The starting design is a 112-residue nanobody (VHH) with no reliable placement on its target, a DUF6491 family protein from Kordiimonas. The target sequence may cover just one domain. All structures and outcomes here are computed, not measured.

Target: MMKALGTALVSCALVATAAAASDKGRDPEKVTKELAKYEQTGETKACIKVSRIRNTKVLDDYTIIFNGRNKTSYLVNLENRCHGLGFEESIAYTVRAGSLCRSDIFSVINRGGGFIRSTCGFASFEVMKKLPKDQQKNQPAQSE

Starting design: EVQLVESGGGLVQAGGSLRLSCVASGIPFRNGALAWYRQPPGNERDWVATILRSIIMYADSVKGRFTVSRDNAKNTLYLQMNSLEPEDTATYYCWDLISNIWGQGTLVTVSS

Here is the predicted structure of the unmutated complex.
Amino acid sequence: MMKALGTALVSCALVATAAAASDKGRDPEKVTKELAKYEQTGETKACIKVSRIRNTKVLDDYTIIFNGRNKTSYLVNLENRCHGLGFEESIAYTVRAGSLCRSDIFSVINRGGGFIRSTCGFASFEVMKKLPKDQQKNQPAQSE
Amino acid sequence: EVQLVESGGGLVQAGGSLRLSCVASGIPFRNGALAWYRQPPGNERDWVATILRSIIMYADSVKGRFTVSRDNAKNTLYLQMNSLEPEDTATYYCWDLISNIWGQGTLVTVSS
């Protein structure tokens, strides 16, 4: 019975910290504000062509948007926290046959020193269309 | 002008359920981003859940117990809260990202 040792006190503190930490790495206000600029099409792709990607936007440790041509963008919503991703906002990956696919490995690159901070896997790519700017804002009730 | 009005708060025993509503007025209720936050007594507001069209995100502390839904015809955001715990005691707010408007809140008290 002595093996139940002290763990209760440490476990209580760790449990409270772990519960709070379960949301760590997420920035729901930043993610929600950015995603409001898009309409999701309902289409999900396992792979996308890298030649169609114009830029990358990292929102938090779970969320990456690849912006492409013709107002088409791809949302990657990671299943597990990718440590450092949201802070560094810089990733590197190897392209195979011109495509980037679910489960492909990417590295988080430290912005200051350029070293690899962490290594993570992509999720599926959710296809989005960017809304016209007038549809991204809340409209007041119709006057006249 | 934009207004968000929460309702459905009250006193409930641990293990119980409540359904909160947030009625939006003055805005078209489209595929916009809407969220629930809560402020426990003496603490800062904590994110609870967000709905953006088909994407629904939950804080880990409420996942599996709370369900967000939306009725676009009624301009209403819902939060179904099940298996309530005393730690869920808070003032609950809805938030419209586009207008950056918060409701005035509805108090939920969960007694042990």

Numbering is sequential along each chain, without an antibody scheme. Each candidate is compared with the parent, the best design so far.

## Candidate 1

Is I27L+L52W predicted to bind more strongly than the parent?

Result: No, about equally. The binder's CDR1 swaps one branched hydrophobic residue for another, while CDR2 gains a large aromatic ring. The pose remains uncertain, so neither can be assigned a partner. The parent stays.

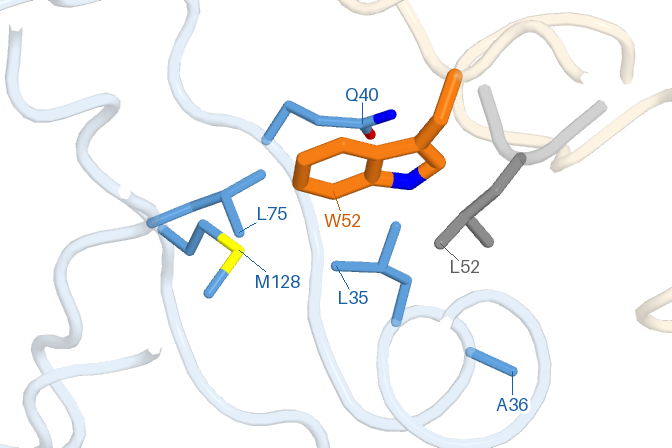
L52W near target Leu35, Ala36 and Gln40, with the old side chain gray, the new one orange and target residues blue. In every panel, a dashed line is a polar contact in that particular model; the text goes by what most predictions agree on, which may be fewer bonds.

## Candidate 2

Is predicted binding better, worse or tied with R30L+L97Y?

Result: Tied. The binder's new Tyr97, in CDR3, rests against Thr32, Lys33 and Ala36 of a target helix, while its Leu30, in CDR1, only grazes target Gln40. A ring can cover a good stretch of helix, but these contacts bring no gain, and neither change is kept.

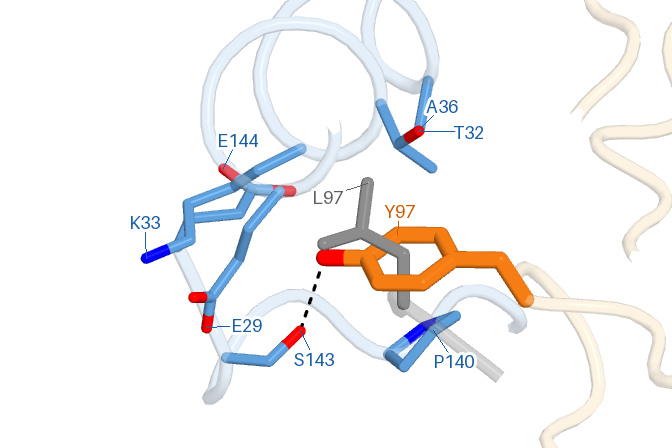
L97Y with target Glu29, Thr32, Lys33 and Ala36.

## Candidate 3

Does R53K+S99N weaken or strengthen the modelled association?

Result: It does neither. In CDR2, binder Lys53 keeps a positive charge, hydrogen bonds to the backbone of target Tyr38 and lies against target Glu39 and Gln40. The binder's Asn99, in CDR3, just brushes target Asn138. The parent stays.

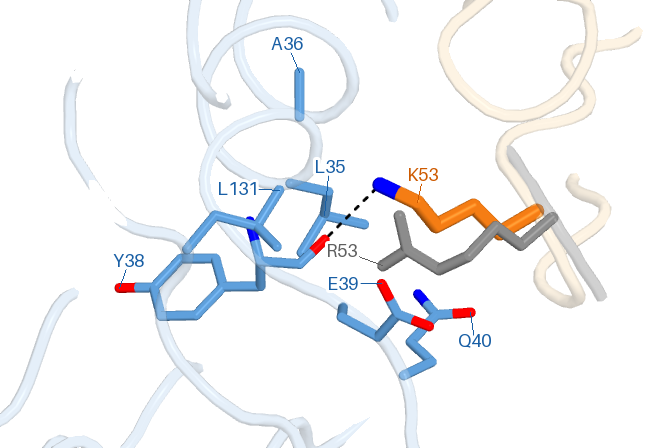
R53K with target Tyr38, Glu39 and Gln40.

## Candidate 4

How does L52R+R53K stack up against the parent on predicted binding?

Result: Behind it. A hydrophobic leucine gives way to arginine, putting two positive charges side by side in the binder's CDR2. Losing that nonpolar surface may hurt, but there is no dependable pose to check this against.

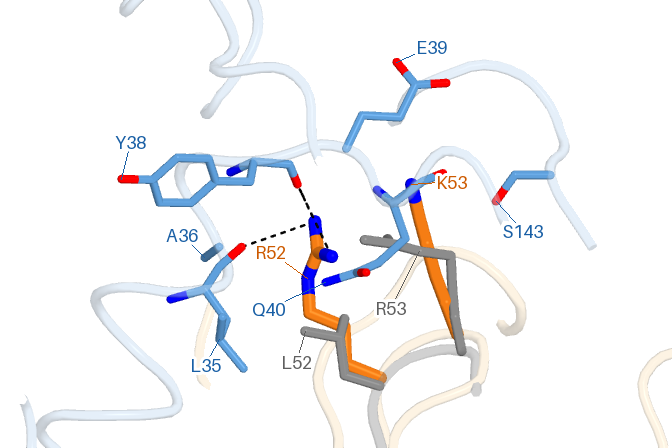
L52R+R53K near target Leu35, Ala36 and Glu39, with the old binder overlaid on the new pose.

## Candidate 5

How does predicted binding shift, if at all, with A33L+L52R?

Result: It shifts downward. The binder's small Ala33, in CDR1, grows bulkier, and the pose stays unresolved. Both candidates carrying Arg52 fall behind, which suggests that charge is unwelcome there, though each has a second change.

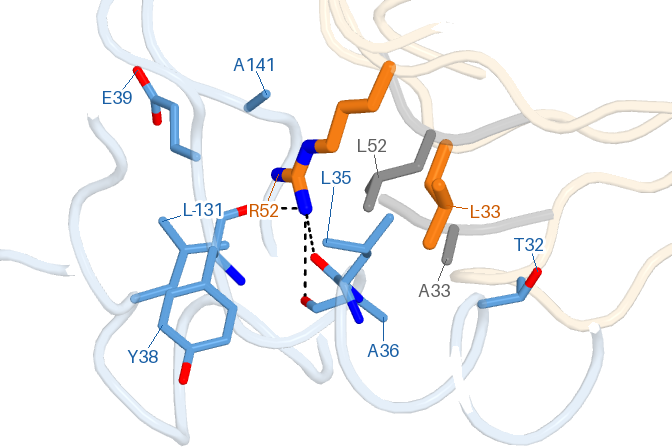
A33L+L52R near target Thr32, Leu35 and Ala36.

## Candidate 6

True or false: is R30E+R53K predicted to bind more poorly than the parent?

Result: True. The binder's position 30 flips from positive to negative, and position 53 trades arginine's broad hydrogen-bonding group for a single amine. No trustworthy pose shows which matters.

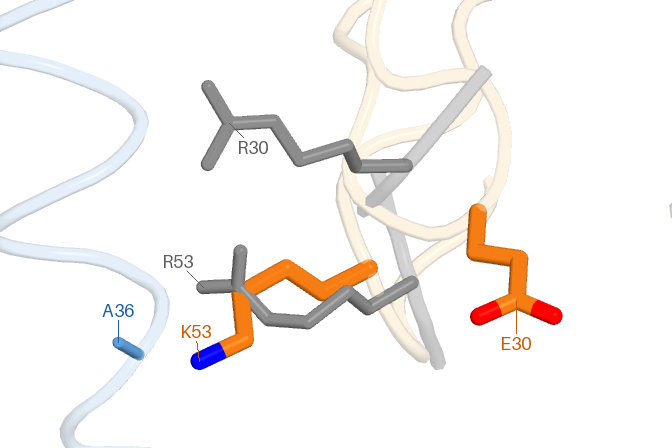
R30E+R53K near target Ala36, with the old binder overlaid on the new pose.

## Candidate 7

Is I27N+L97Y a stronger predicted binder than the parent?

Result: No, it is equivalent. Binder Tyr97 again settles against target Thr32 and Lys33, while the polar Asn27 in CDR1 finds no lasting partner. Tyrosine has now reached this helix twice without an overall gain, and the parent stays.

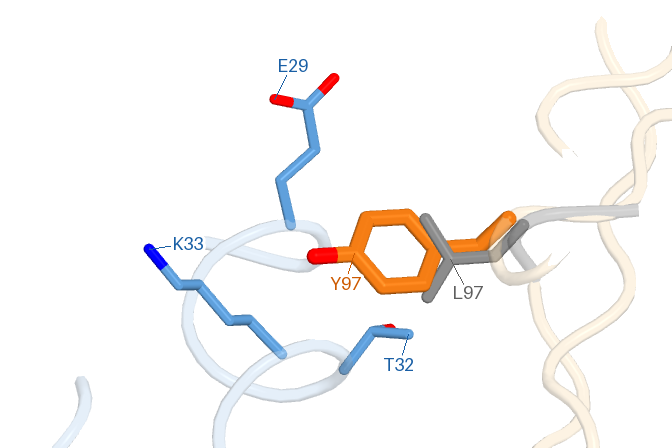
L97Y with target Glu29, Thr32 and Lys33, with the old binder overlaid on the new pose.

## Candidate 8

Does S54G+M57I rate as better, worse or a tie in the prediction?

Result: Worse. Glycine can loosen the binder's CDR2, and isoleucine is stiffer and more branched than methionine. Either could be costly, but the placement is too uncertain to say.

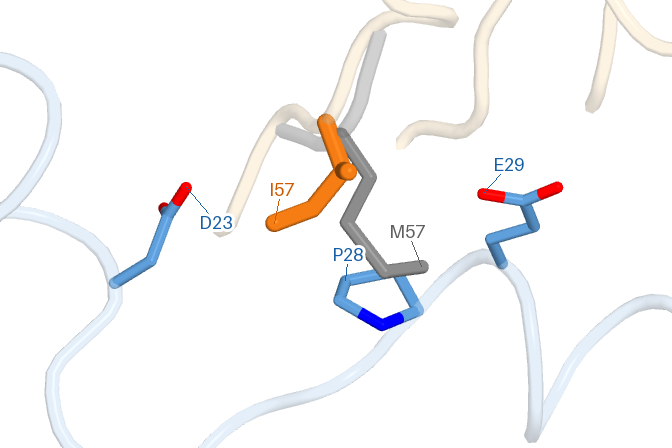
M57I near target Asp23, Pro28 and Glu29, with the old binder overlaid on the new pose.

## Candidate 9

Is W95N+D96V expected to weaken or strengthen the association?

Result: Neither. The binder's CDR3 loses a large ring and a negative charge, gaining a small amide and a nonpolar side chain. The nanobody still has no settled position, and the parent stays.

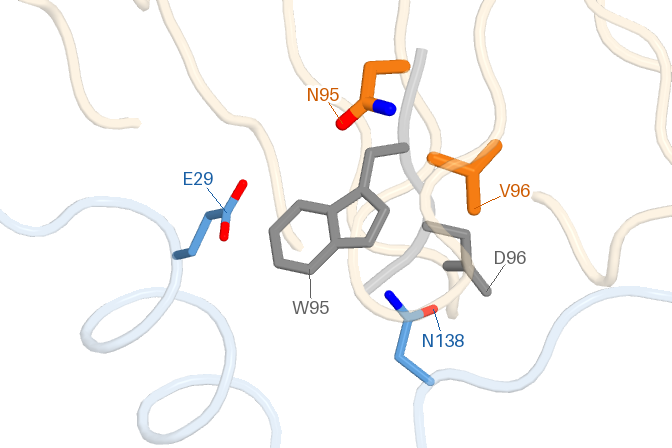
W95N+D96V near target Glu29 and Asn138.

## Candidate 10

Where does L97K+I98F stand against the parent on modelled binding?

Result: Behind it. Two aliphatic residues in the binder's CDR3 become a positive lysine and an aromatic phenylalanine. There are no reliable contacts to explain the drop.

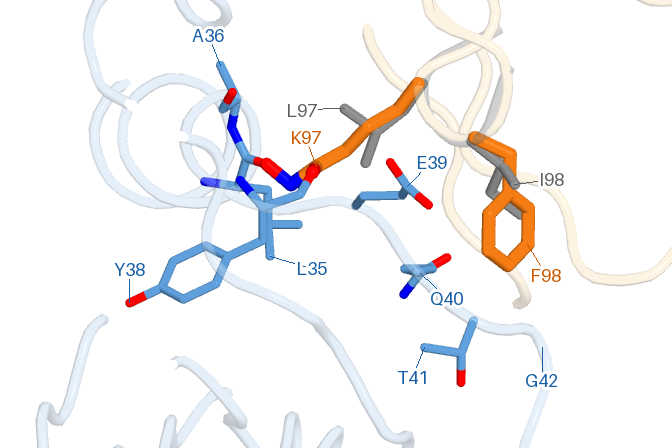
L97K+I98F near target Tyr38, Glu39 and Gln40, with the old binder overlaid on the new pose.

## Candidate 11

Which way, if any, does R53K+D96S move predicted binding?

Result: Downward. The binder's CDR3 exchanges an acid for a small hydroxyl, and the pose remains unclear. Lys53 has now appeared in one tie and three losses, always with another change, so it is a suspect at most.

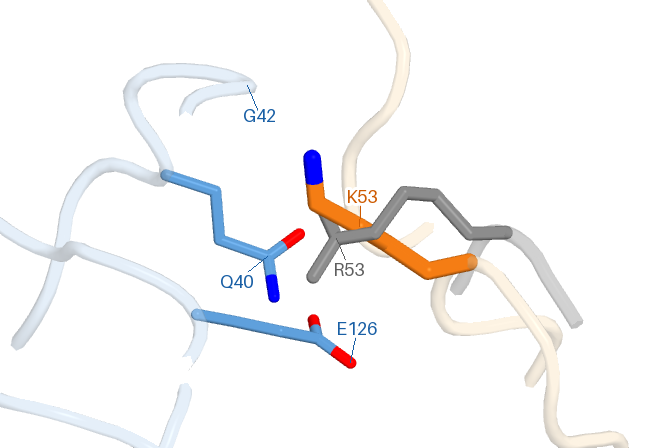
R53K near target Gln40, Gly42 and Glu126, with the old binder overlaid on the new pose.

## Candidate 12

True or false: does R53H+I55G have weaker predicted binding than the parent?

Result: True. In the binder's CDR2, histidine has less reach than arginine and is usually uncharged, while glycine removes a hydrophobic side chain altogether. The loop may have less to grip with, though no firm pose confirms this.

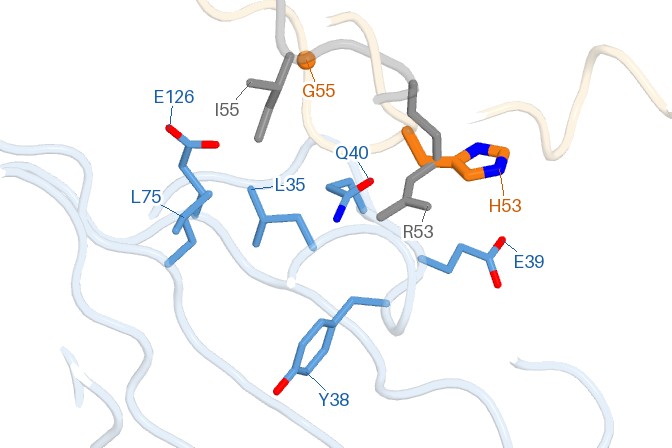
R53H+I55G near target Leu35, Tyr38, Gln40 and Leu75.

## Candidate 13

Is I27Y+M57L computed to bind more strongly than the parent?

Result: No, comparably. The binder gains a ring in CDR1 and keeps a similarly sized hydrophobic residue in CDR2. Its placement is still ambiguous, and neither change is kept.

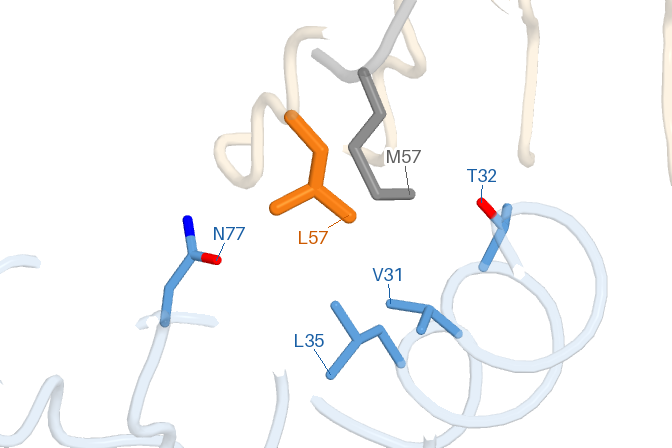
M57L near target Val31, Thr32 and Leu35.

## Candidate 14

Better, worse or tie: what is the prediction for D96L+L97A?

Result: Tie. In the binder's CDR3, position 96 loses its charge and position 97 shrinks to a methyl group. Neither new residue keeps hold of the target, so the starting design remains the parent.

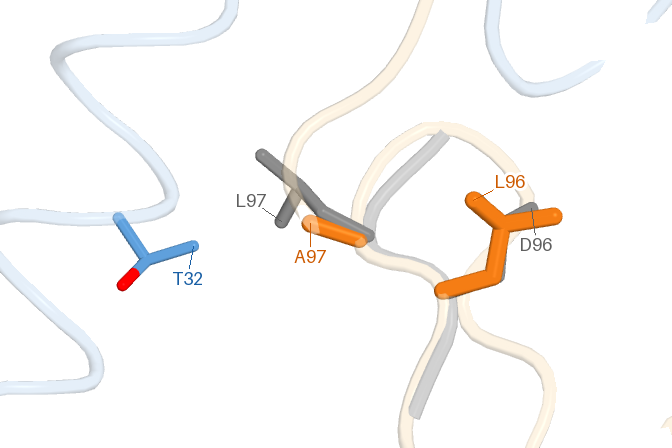
D96L+L97A near target Thr32, with the old binder overlaid on the new pose.

## Candidate 15

Does G32D+I55Y weaken or strengthen the predicted association?

Result: It strengthens it greatly. Where the parent had no defined contacts, binder Tyr55 in CDR2 nestles against target Leu35, Gln40 and Leu75 and hydrogen bonds to target Asn77 and Glu126. Tyrosine suits this meeting of helix and strands: its ring can cover the leucines, while its hydroxyl offers hydrogen bonding that isoleucine's side chain cannot.

Binder Asp32, in CDR1, makes only glancing contact with target Asn138. That points toward Tyr55 as the anchor, but replacing a glycine could also reshape CDR1, so the credit belongs to the pair. Both changes carry forward into the new parent.

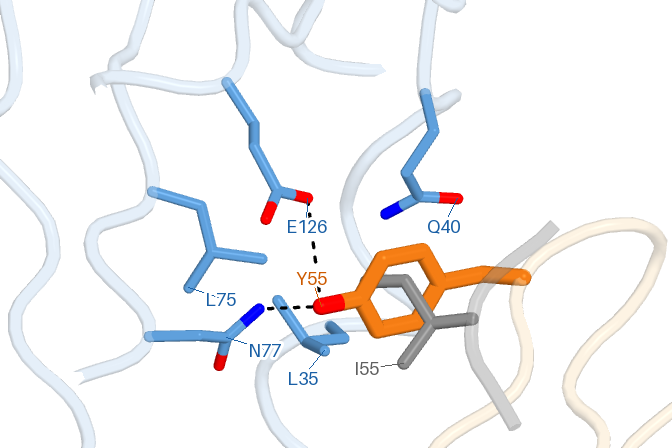
I55Y with target Leu35, Gln40, Leu75, Asn77 and Glu126.

## Candidate 16

How does L52F+L97V compare with the parent on predicted binding?

Result: It falls behind. Binder Phe52 lies against target Leu35 and Ala36, just as leucine did, so the ring adds no partners. Binder Leu97 sat against target Thr32, which the shorter valine hardly reaches.

The pose also moves. Binder Ala33 now meets target Thr32, binder Ser54 hydrogen bonds to target Gln40, and binder Asp60 leaves the like-charged target Asp23. However, binder Arg53 loses its hydrogen bond to the backbone of target Ala36. That loss and the looser fit at position 97 may outweigh the gains. The parent stays.

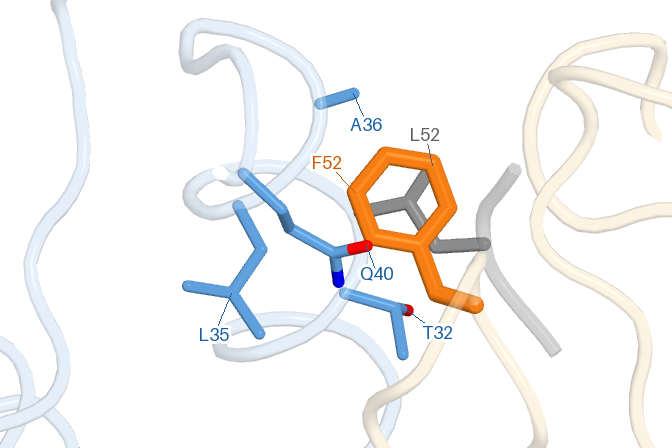
L52F with target Thr32, Leu35, Ala36 and Gln40.

## Candidate 17

How, if at all, does L97Q+I98D shift predicted binding?

Result: It shifts upward. Binder Leu97 only leaned on target Thr32, whereas Gln97 hydrogen bonds to it and rests against target Glu29. Binder Ile98 lay against target Asn138, and Asp98 instead forms a salt bridge with target Lys137. Both plausibly match this polar surface better, though their contributions cannot be separated.

As the pose adjusts, binder Ala33 and Leu52 take up contact with target Thr32 while binder Thr50 lets go, and binder Met57 reaches target Pro28. Binder Asp60 loses both a backbone hydrogen bond and an unfavorable charge pairing with target Asp23. Both changes are kept.

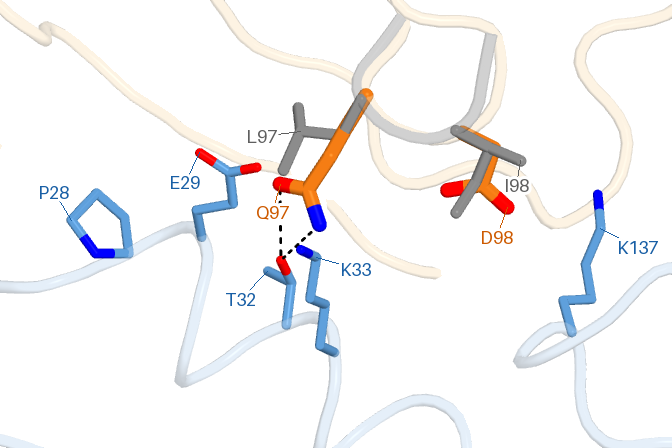
L97Q+I98D with target Glu29, Thr32 and Lys137, with the old binder overlaid on the new pose.

## The resulting design

The best design is G32D+I55Y+L97Q+I98D. Its predicted binding is far better than the start's, with moderate confidence in the interface.

Final design: EVQLVESGGGLVQAGGSLRLSCVASGIPFRNDALAWYRQPPGNERDWVATILRSYIMYADSVKGRFTVSRDNAKNTLYLQMNSLEPEDTATYYCWDQDSNIWGQGTLVTVSS

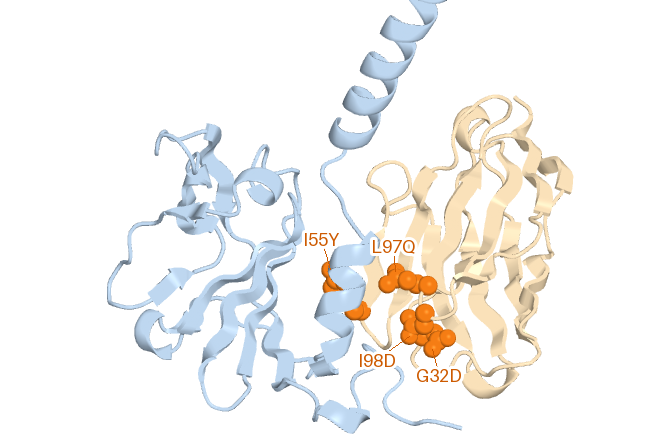
The whole final complex, with the target pale blue, the binder pale orange and changed side chains as orange spheres.

## What this target wants

The predictions favor nonpolar cover along the target helix from Pro28 to Ala36. Binder Tyr55 lies against target Val31, Leu35, Gln40 and Leu75, although its earlier hydrogen bonds are absent from the final model. Binder Leu52 covers target Thr32, Leu35 and Ala36, and binder Met57 covers target Pro28 and Val31. The binder's small Ala33 fits against target Thr32, while its Trp47 and Trp95 rest on target Pro28 and Glu29, respectively.

Around this core, they favor matched polar partners. Binder Arg53 hydrogen bonds to the target backbone at Leu35, Ala36 and Tyr38. In CDR3, an amide at 97 pairs with target Thr32 and an acid at 98 with target Lys137. The binder's framework Asp60 adds a salt bridge to target Arg26 and a hydrogen bond to target Tyr62, though binder Lys63 sits near that same arginine and may repel it. Binder Asp32 comes with the large gain but has no clear contact role.

The predictions discourage arginine or phenylalanine at binder position 52, replacing Arg53, and glycine at 54 or 55, while tyrosine at 97 shows no benefit. Because every change is tested in a pair, often without a settled pose, these cautions remain tentative.